Minibinder mutations against Staphylococcus aureus Rot

The target was the HTH-type transcriptional regulator Rot from Staphylococcus aureus.

Target sequence: MHKLAHTSFGIVGMFVNTCMVAKYVIINWEMFSMKKVNNDTVFGILQLETLLGDINSIFSEIESEYKMSREEILILLTLWQKGSMTLKEMDRFVEVKPYKRTRTYNNLVELEWIYKERPVDDERTVIIHFNEKLQQEKVELLNFISDAIASRATAMQNSLNAIIAV

Starting minibinder sequence: MLQEVMREYREARRRSIRKIAELERRVAASGSEEDRALLEAVREAKEVLEEKFRTYLRFRRANGGDDDDPDVVEARRQLRAFIEELLELLS

Computed backbone of the complex, before any changes:
Amino acid sequence: MHKLAHTSFGIVGMFVNTCMVAKYVIINWEMFSMKKVNNDTVFGILQLETLLGDINSIFSEIESEYKMSREEILILLTLWQKGSMTLKEMDRFVEVKPYKRTRTYNNLVELEWIYKERPVDDERTVIIHFNEKLQQEKVELLNFISDAIASRATAMQNSLNAIIAV
Amino acid sequence: MLQEVMREYREARRRSIRKIAELERRVAASGSEEDRALLEAVREAKEVLEEKFRTYLRFRRANGGDDDDPDVVEARRQLRAFIEELLELLS
Repeated sequence: MHKLAHTSFGIVGMFVNTCMVAKYVIINWEMFSMKKVNNDTVFGILQLETLLGDINSIFSEIESEYKMSREEILILLTLWQKGSMTLKEMDRFVEVKPYKRTRTYNNLVELEWIYKERPVDDERTVIIHFNEKLQQEKVELLNFISDAIASRATAMQNSLNAIIAV
Repeated sequence: MLQEVMREYREARRRSIRKIAELERRVAASGSEEDRALLEAVREAKEVLEEKFRTYLRFRRANGGDDDDPDVVEARRQLRAFIEELLELLS
């Protein structure tokens, strides 16, 4: 209901007797503005949680469909964006807690998404590579992710608009 | 073999999810006892699908990804047999 607040544009500088009317309008405008700002602010801040929920829901859907953790999904995406790299280099892009690290990479190997290489001259180094035989499966996964995002796009845009208005 | 099984599982899973959503809408609209019973049956069948797929992956992991290991072969057979039954239920 925003129609009421904007007739004040016609008040500026028009009439000698406007002093009493202007004072009344200013007082009411200030009270309305203060209340609106506080309500919009609280609602906008709460929308951070709504947006986070939608983002988490996207990842949950991928995890269920492909039987991969969030970290495993992020590792694959990073490999596709940046190319092959060592396990140590990947740590800079995707944080995996130490107690889960071996299982995380092993699951990607067991699902055939990646393979490991140990250079002949440096057995302590492990390079991970995307398995190019799964190029069609990569396309299918990326399409699945795109669809999951698209199904939530309007809701996430509305949440972001409310957050920015804070 | 893994990728073929993964694809079969995902298709069955997606069809189950769509059927559940359809039945939920029909139950909400009409409250039919028959639709409620079918909804519960499909929900239970989906949970069995998930369990059989997890069993297949677990046996595969335990056997180093050997698709010819007898335990892996049997787990895959049971999963595929159940998928067939599930697709009939969904039809």

All structures and binding effects described here were predicted by computation, and none was measured.

The first mutant carried Arg54Asp in helix 2 of the binder, where the arginine had sat close to another positive charge, target Lys67. The binder bearing Arg54Asp was predicted to outperform the starting design. Asp54 formed a salt bridge with Lys67, taking over from binder Glu50, while binder Tyr9 moved its hydrogen bond from Lys67 to the backbone of target Ser64. Turning a repulsion into an attraction was the likely benefit. This mutant became the incumbent, the best design so far and the base for further mutations.

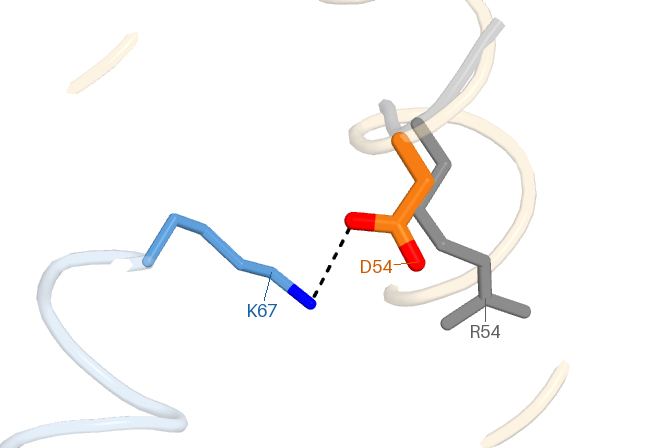
Arg54Asp beside target Lys67, with the old side chain in gray, the new one in orange and the target residue in blue. Throughout, dashed lines are the polar contacts of just the one model drawn; the discussion ignores those that don't recur across predictions.

Glu50Asp shortened a helix 2 side chain that now only grazed target Lys67. The variant's affinity was estimated to be lower than the incumbent's. Asp50 had no lasting contact with the target, binder Tyr9 lost its hydrogen bond to target Ser64, and binder Arg13 and Arg14 stopped resting against target Glu65. These losses in helix 1 suggested a small shift in how the binder sat.

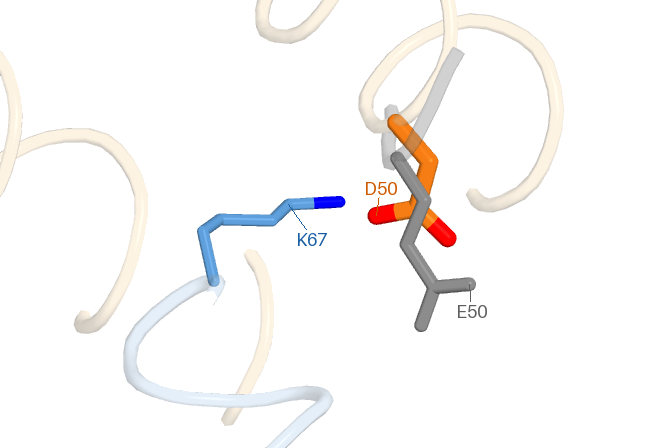
Glu50Asp, shown with target Lys67.

Arg60Tyr replaced a helix 2 arginine that hydrogen-bonded to the backbone of target Glu110 and formed a salt bridge with target Glu112. The substitution was predicted to reduce affinity. Tyr60 merely brushed the two glutamates, and binder Gln3 lost a hydrogen bond to Glu112. A neutral ring probably could not stand in for a flexible, positively charged donor at this acidic patch.

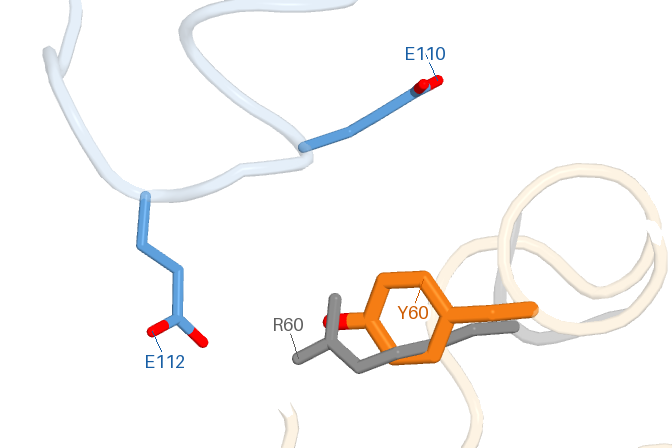
Arg60Tyr, shown with target Glu110 and Glu112.

Arg14Asp changed a helix 1 residue that lay against target Glu65 and paired with its charge. Carrying Arg14Asp, the binder was computed to bind far worse than the incumbent. It could not be placed reliably on the target, so there were no trustworthy contacts to explain the result. One possibility was that aspartate was too short to cover the surface that arginine had reached.

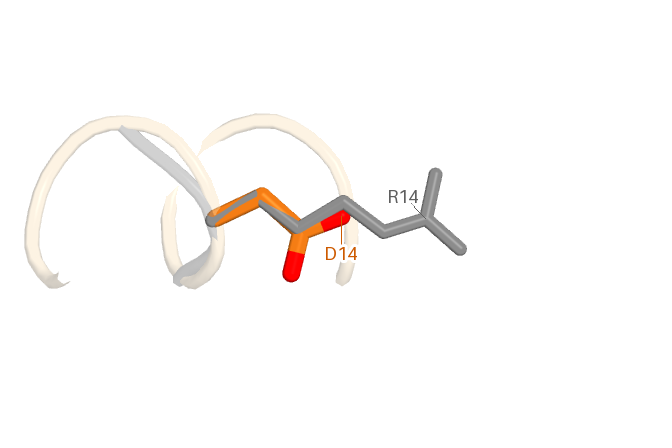
Arg14Asp, with the previous binder superimposed on the new pose.

Met6Ala trimmed a helix 1 methionine that rested on target Leu111. In the predictions, this mutant slightly outperformed the incumbent. Ala6 made no persistent target contact, but binder Leu57 in helix 2 now lay against Leu111. Removing the methionine may have let this leucine settle onto the same hydrophobic spot. The mutation was kept, making Met6Ala/Arg54Asp the incumbent.

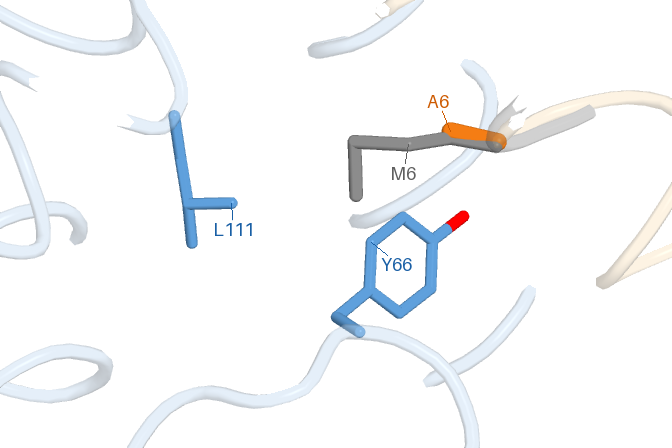
Met6Ala, shown with target Tyr66 and Leu111.

Leu2Tyr put an aromatic ring near the start of helix 1, where leucine had nestled against target Leu111 and Glu112. Its estimated affinity was below that of the incumbent. Tyr2 kept both contacts, and the backbone of binder residues 1 to 3 gained hydrogen bonds to Glu112. However, binder Gln3 lost its earlier hydrogen bond to Glu112, and binder Tyr9 lost its contacts with target Ser64 and Glu65. The larger ring may have repositioned the tip of the helix at the expense of contacts farther along.

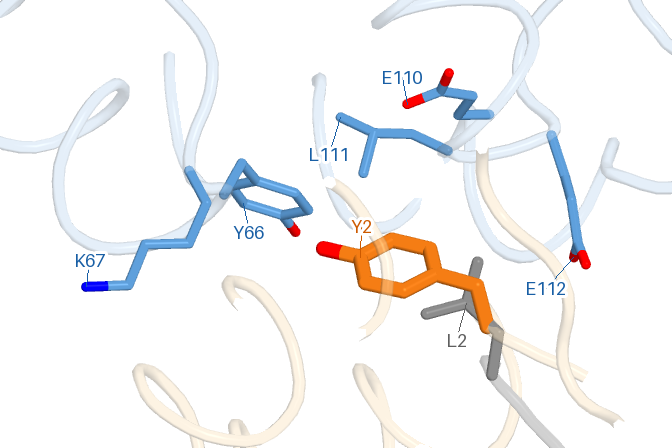
Leu2Tyr, shown with target Tyr66, Lys67, Glu110, Leu111 and Glu112.

Ile17Val removed a single carbon from a helix 1 side chain that made only glancing contact with target Glu61. The substitution enhanced the modelled affinity. Val17 had no stable contact with the target, and nothing was gained or lost elsewhere, so the contacts did not explain the improvement. Met6Ala/Ile17Val/Arg54Asp became the incumbent.

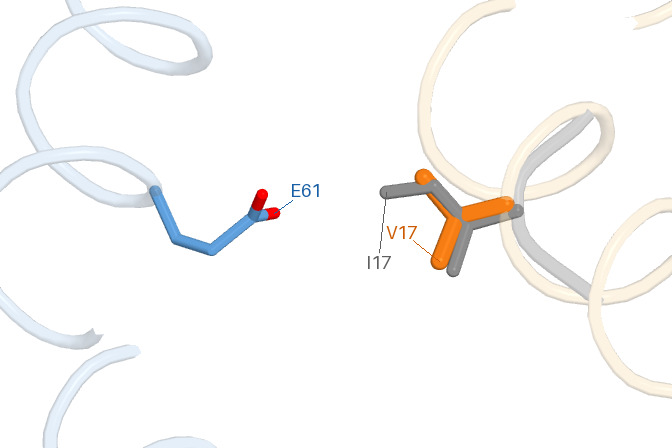
Ile17Val, shown with target Glu61.

Gly65Asp added an acidic side chain at a binder loop position that had no regular contact with the target. With this mutation, the binder was expected to bind about as well as the incumbent. Asp65 just reached target Glu110. Binder Arg60 lost its salt bridge to target Glu112, while binder Arg61 no longer sat near the like charge of target Arg103. The lost attraction and the relieved repulsion may have cancelled out. The mutation was not kept.

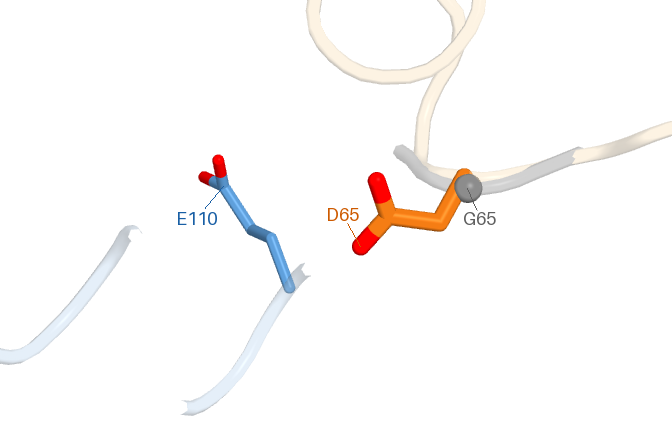
Gly65Asp, shown with target Glu110.

Arg10Lys exchanged one positive residue for another in helix 1, where the arginine lay across target Glu65 and Tyr66. The binder bearing Arg10Lys was predicted to underperform the incumbent. Lys10 touched the same residues, but neighbouring binder Arg14 lost its salt bridge to Glu65. Charge alone seemed insufficient at position 10, and arginine's broad, flat end may have helped to organize the side chains around it.

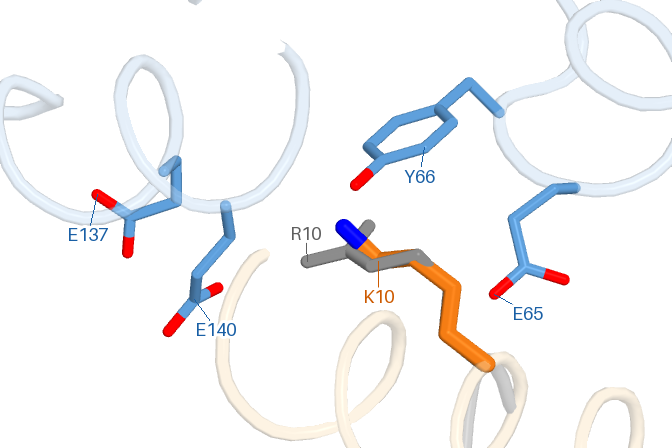
Arg10Lys, shown with target Glu65, Tyr66, Glu137 and Glu140.

Arg14Glu reversed the charge of a helix 1 residue that formed a salt bridge with target Glu65. The variant's affinity was estimated to be close to that of the incumbent, which stayed in place. Despite their like charges, Glu14 lay against Glu65, and it also contacted target Phe144. Binder Arg7 and Arg10 gained salt bridges to target Glu140, which together with this packing may have offset the repulsion. The contrast with aspartate suggested that length mattered more than charge at position 14.

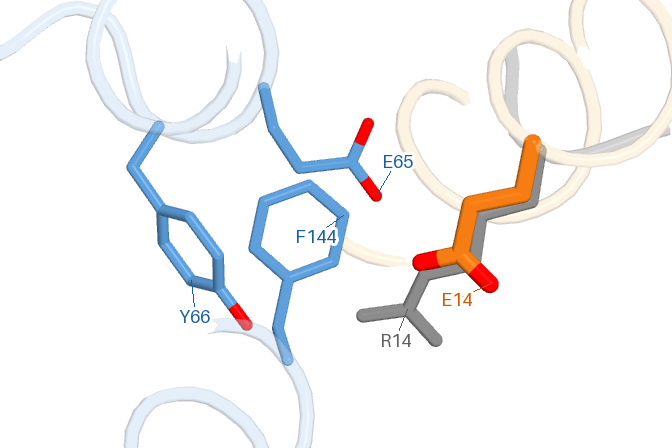
Arg14Glu, shown with target Glu65, Tyr66 and Phe144.

Arg14Ala cut the same arginine, the partner of target Glu65, back to a methyl group. The substitution lowered the predicted affinity. Ala14 hardly reached Glu65, and binder Arg13 lost a salt bridge to target Glu61. Binder Arg7 and Arg10 again paired with target Glu140, so those bridges were apparently not enough by themselves. Taken together, the mutants at position 14 pointed to a need for a side chain long enough to engage the target.

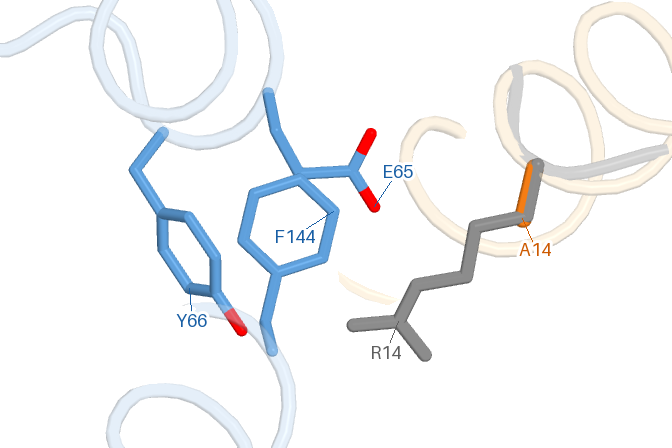
Arg14Ala, shown with target Glu65, Tyr66 and Phe144.

Gln3Lys altered a helix 1 glutamine that hydrogen-bonded to target Glu112 and the backbone of target Leu111, and leaned on target Leu134. Carrying Gln3Lys, the binder was modelled as binding worse than the incumbent. Lys3 gave up all of these contacts to lie against target Glu137 in a salt bridge. An ion pair on the surface was probably poor compensation for the amide's well-placed hydrogen bonds.

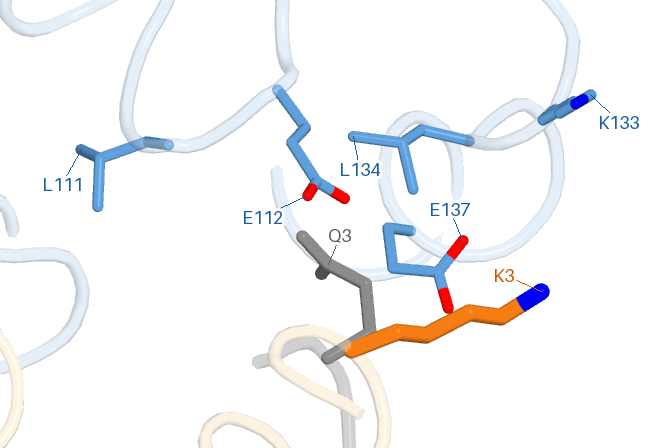
Gln3Lys, shown with target Leu111, Glu112, Lys133, Leu134 and Glu137.

Gln3Arg placed a longer cation at the same site, where glutamine touched target Leu111, Glu112 and Leu134. This mutant also underperformed the incumbent in the predictions. Arg3 kept the Leu134 contact, hydrogen-bonded to the backbone of target Lys133 and paired with target Glu137. The bonds to Leu111 and Glu112 were gone, and binder Leu57 and Arg61 lost their packing against target Leu111 and Glu110, respectively. Both positive replacements appeared to be drawn toward Glu137 and away from more useful partners.

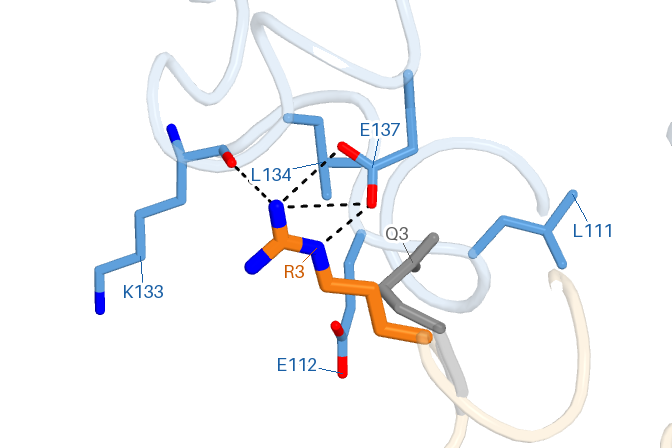
Gln3Arg, shown with target Leu111, Glu112, Lys133, Leu134 and Glu137.

Arg13Asn replaced a helix 1 arginine that formed salt bridges with target Glu61 and Glu65 and lay along target Ser64 and Glu65. Its affinity was estimated to be slightly lower than the incumbent's. Asn13 made only a hydrogen bond to Glu65. Elsewhere, binder Arg7 gained a salt bridge to target Glu140 and binder Lys46 a hydrogen bond to Ser64, which may have softened the loss.

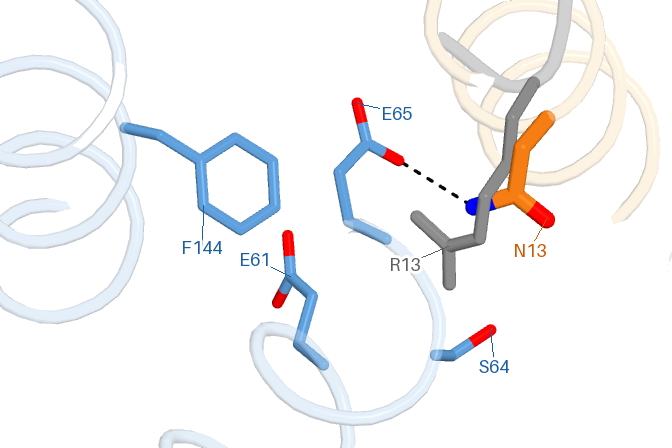
Arg13Asn, shown with target Glu61, Ser64, Glu65 and Phe144.

Arg10Tyr introduced a neutral ring in helix 1 where arginine rested on target Glu65 and Tyr66. The substitution was predicted to reduce affinity greatly. No dependable arrangement of the complex emerged, leaving the cause uncertain. Since lysine had also fallen short, the position plausibly needed both the shape and the charge of arginine.

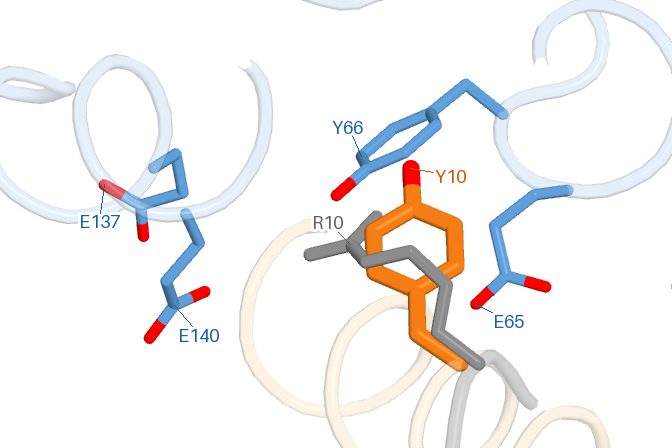
Arg10Tyr, shown with target Glu65, Tyr66, Glu137 and Glu140.

The best design overall was Met6Ala/Ile17Val/Arg54Asp. It was predicted to bind far better than the starting design, and its interface was modelled with confidence.

Final minibinder sequence: MLQEVAREYREARRRSVRKIAELERRVAASGSEEDRALLEAVREAKEVLEEKFDTYLRFRRANGGDDDDPDVVEARRQLRAFIEELLELLS

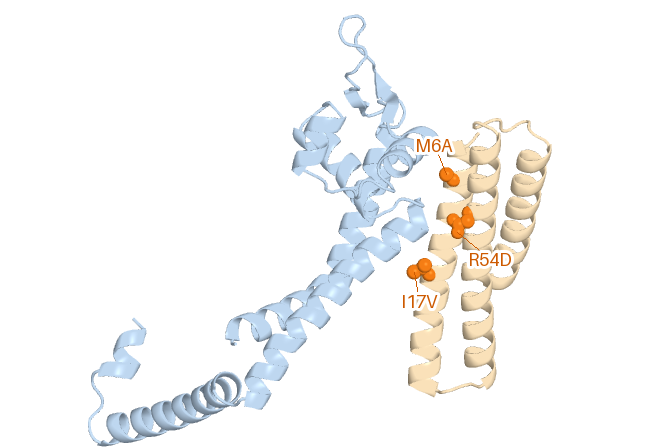
The final complex, with the target in pale blue, the binder in pale orange and the side chains of Ala6, Val17 and Asp54 as orange spheres.

Against this largely acidic face of Rot, the predictions favored a binder that presented arginines from two helices. In helix 1, Arg10 lay on target Glu65 and Tyr66 and tolerated neither lysine nor tyrosine. Arg13 paired with target Glu61 and Glu65, and Arg7, which was never mutated, with target Glu137. Position 14 seemed to need length, since arginine or glutamate served where alanine and especially aspartate did not. In helix 2, Arg60 was preferred over tyrosine beside target Glu110 and Glu112, with Arg61 also pairing with Glu110. The positive target Lys67 instead favored an acid, Asp54, supported by packing from binder Tyr9, Phe53 and Leu57.

Around target Leu111 and Glu112, the predictions favored leucine over the bulkier tyrosine at binder position 2, and a hydrogen-bonding glutamine over lysine or arginine at position 3. Smaller side chains helped at position 17 and, slightly, at position 6, but shortening Glu50 was unfavorable despite its marginal contact. The changes to avoid were mainly those that removed the reach of interface arginines or gained new contacts at the cost of established hydrogen bonds.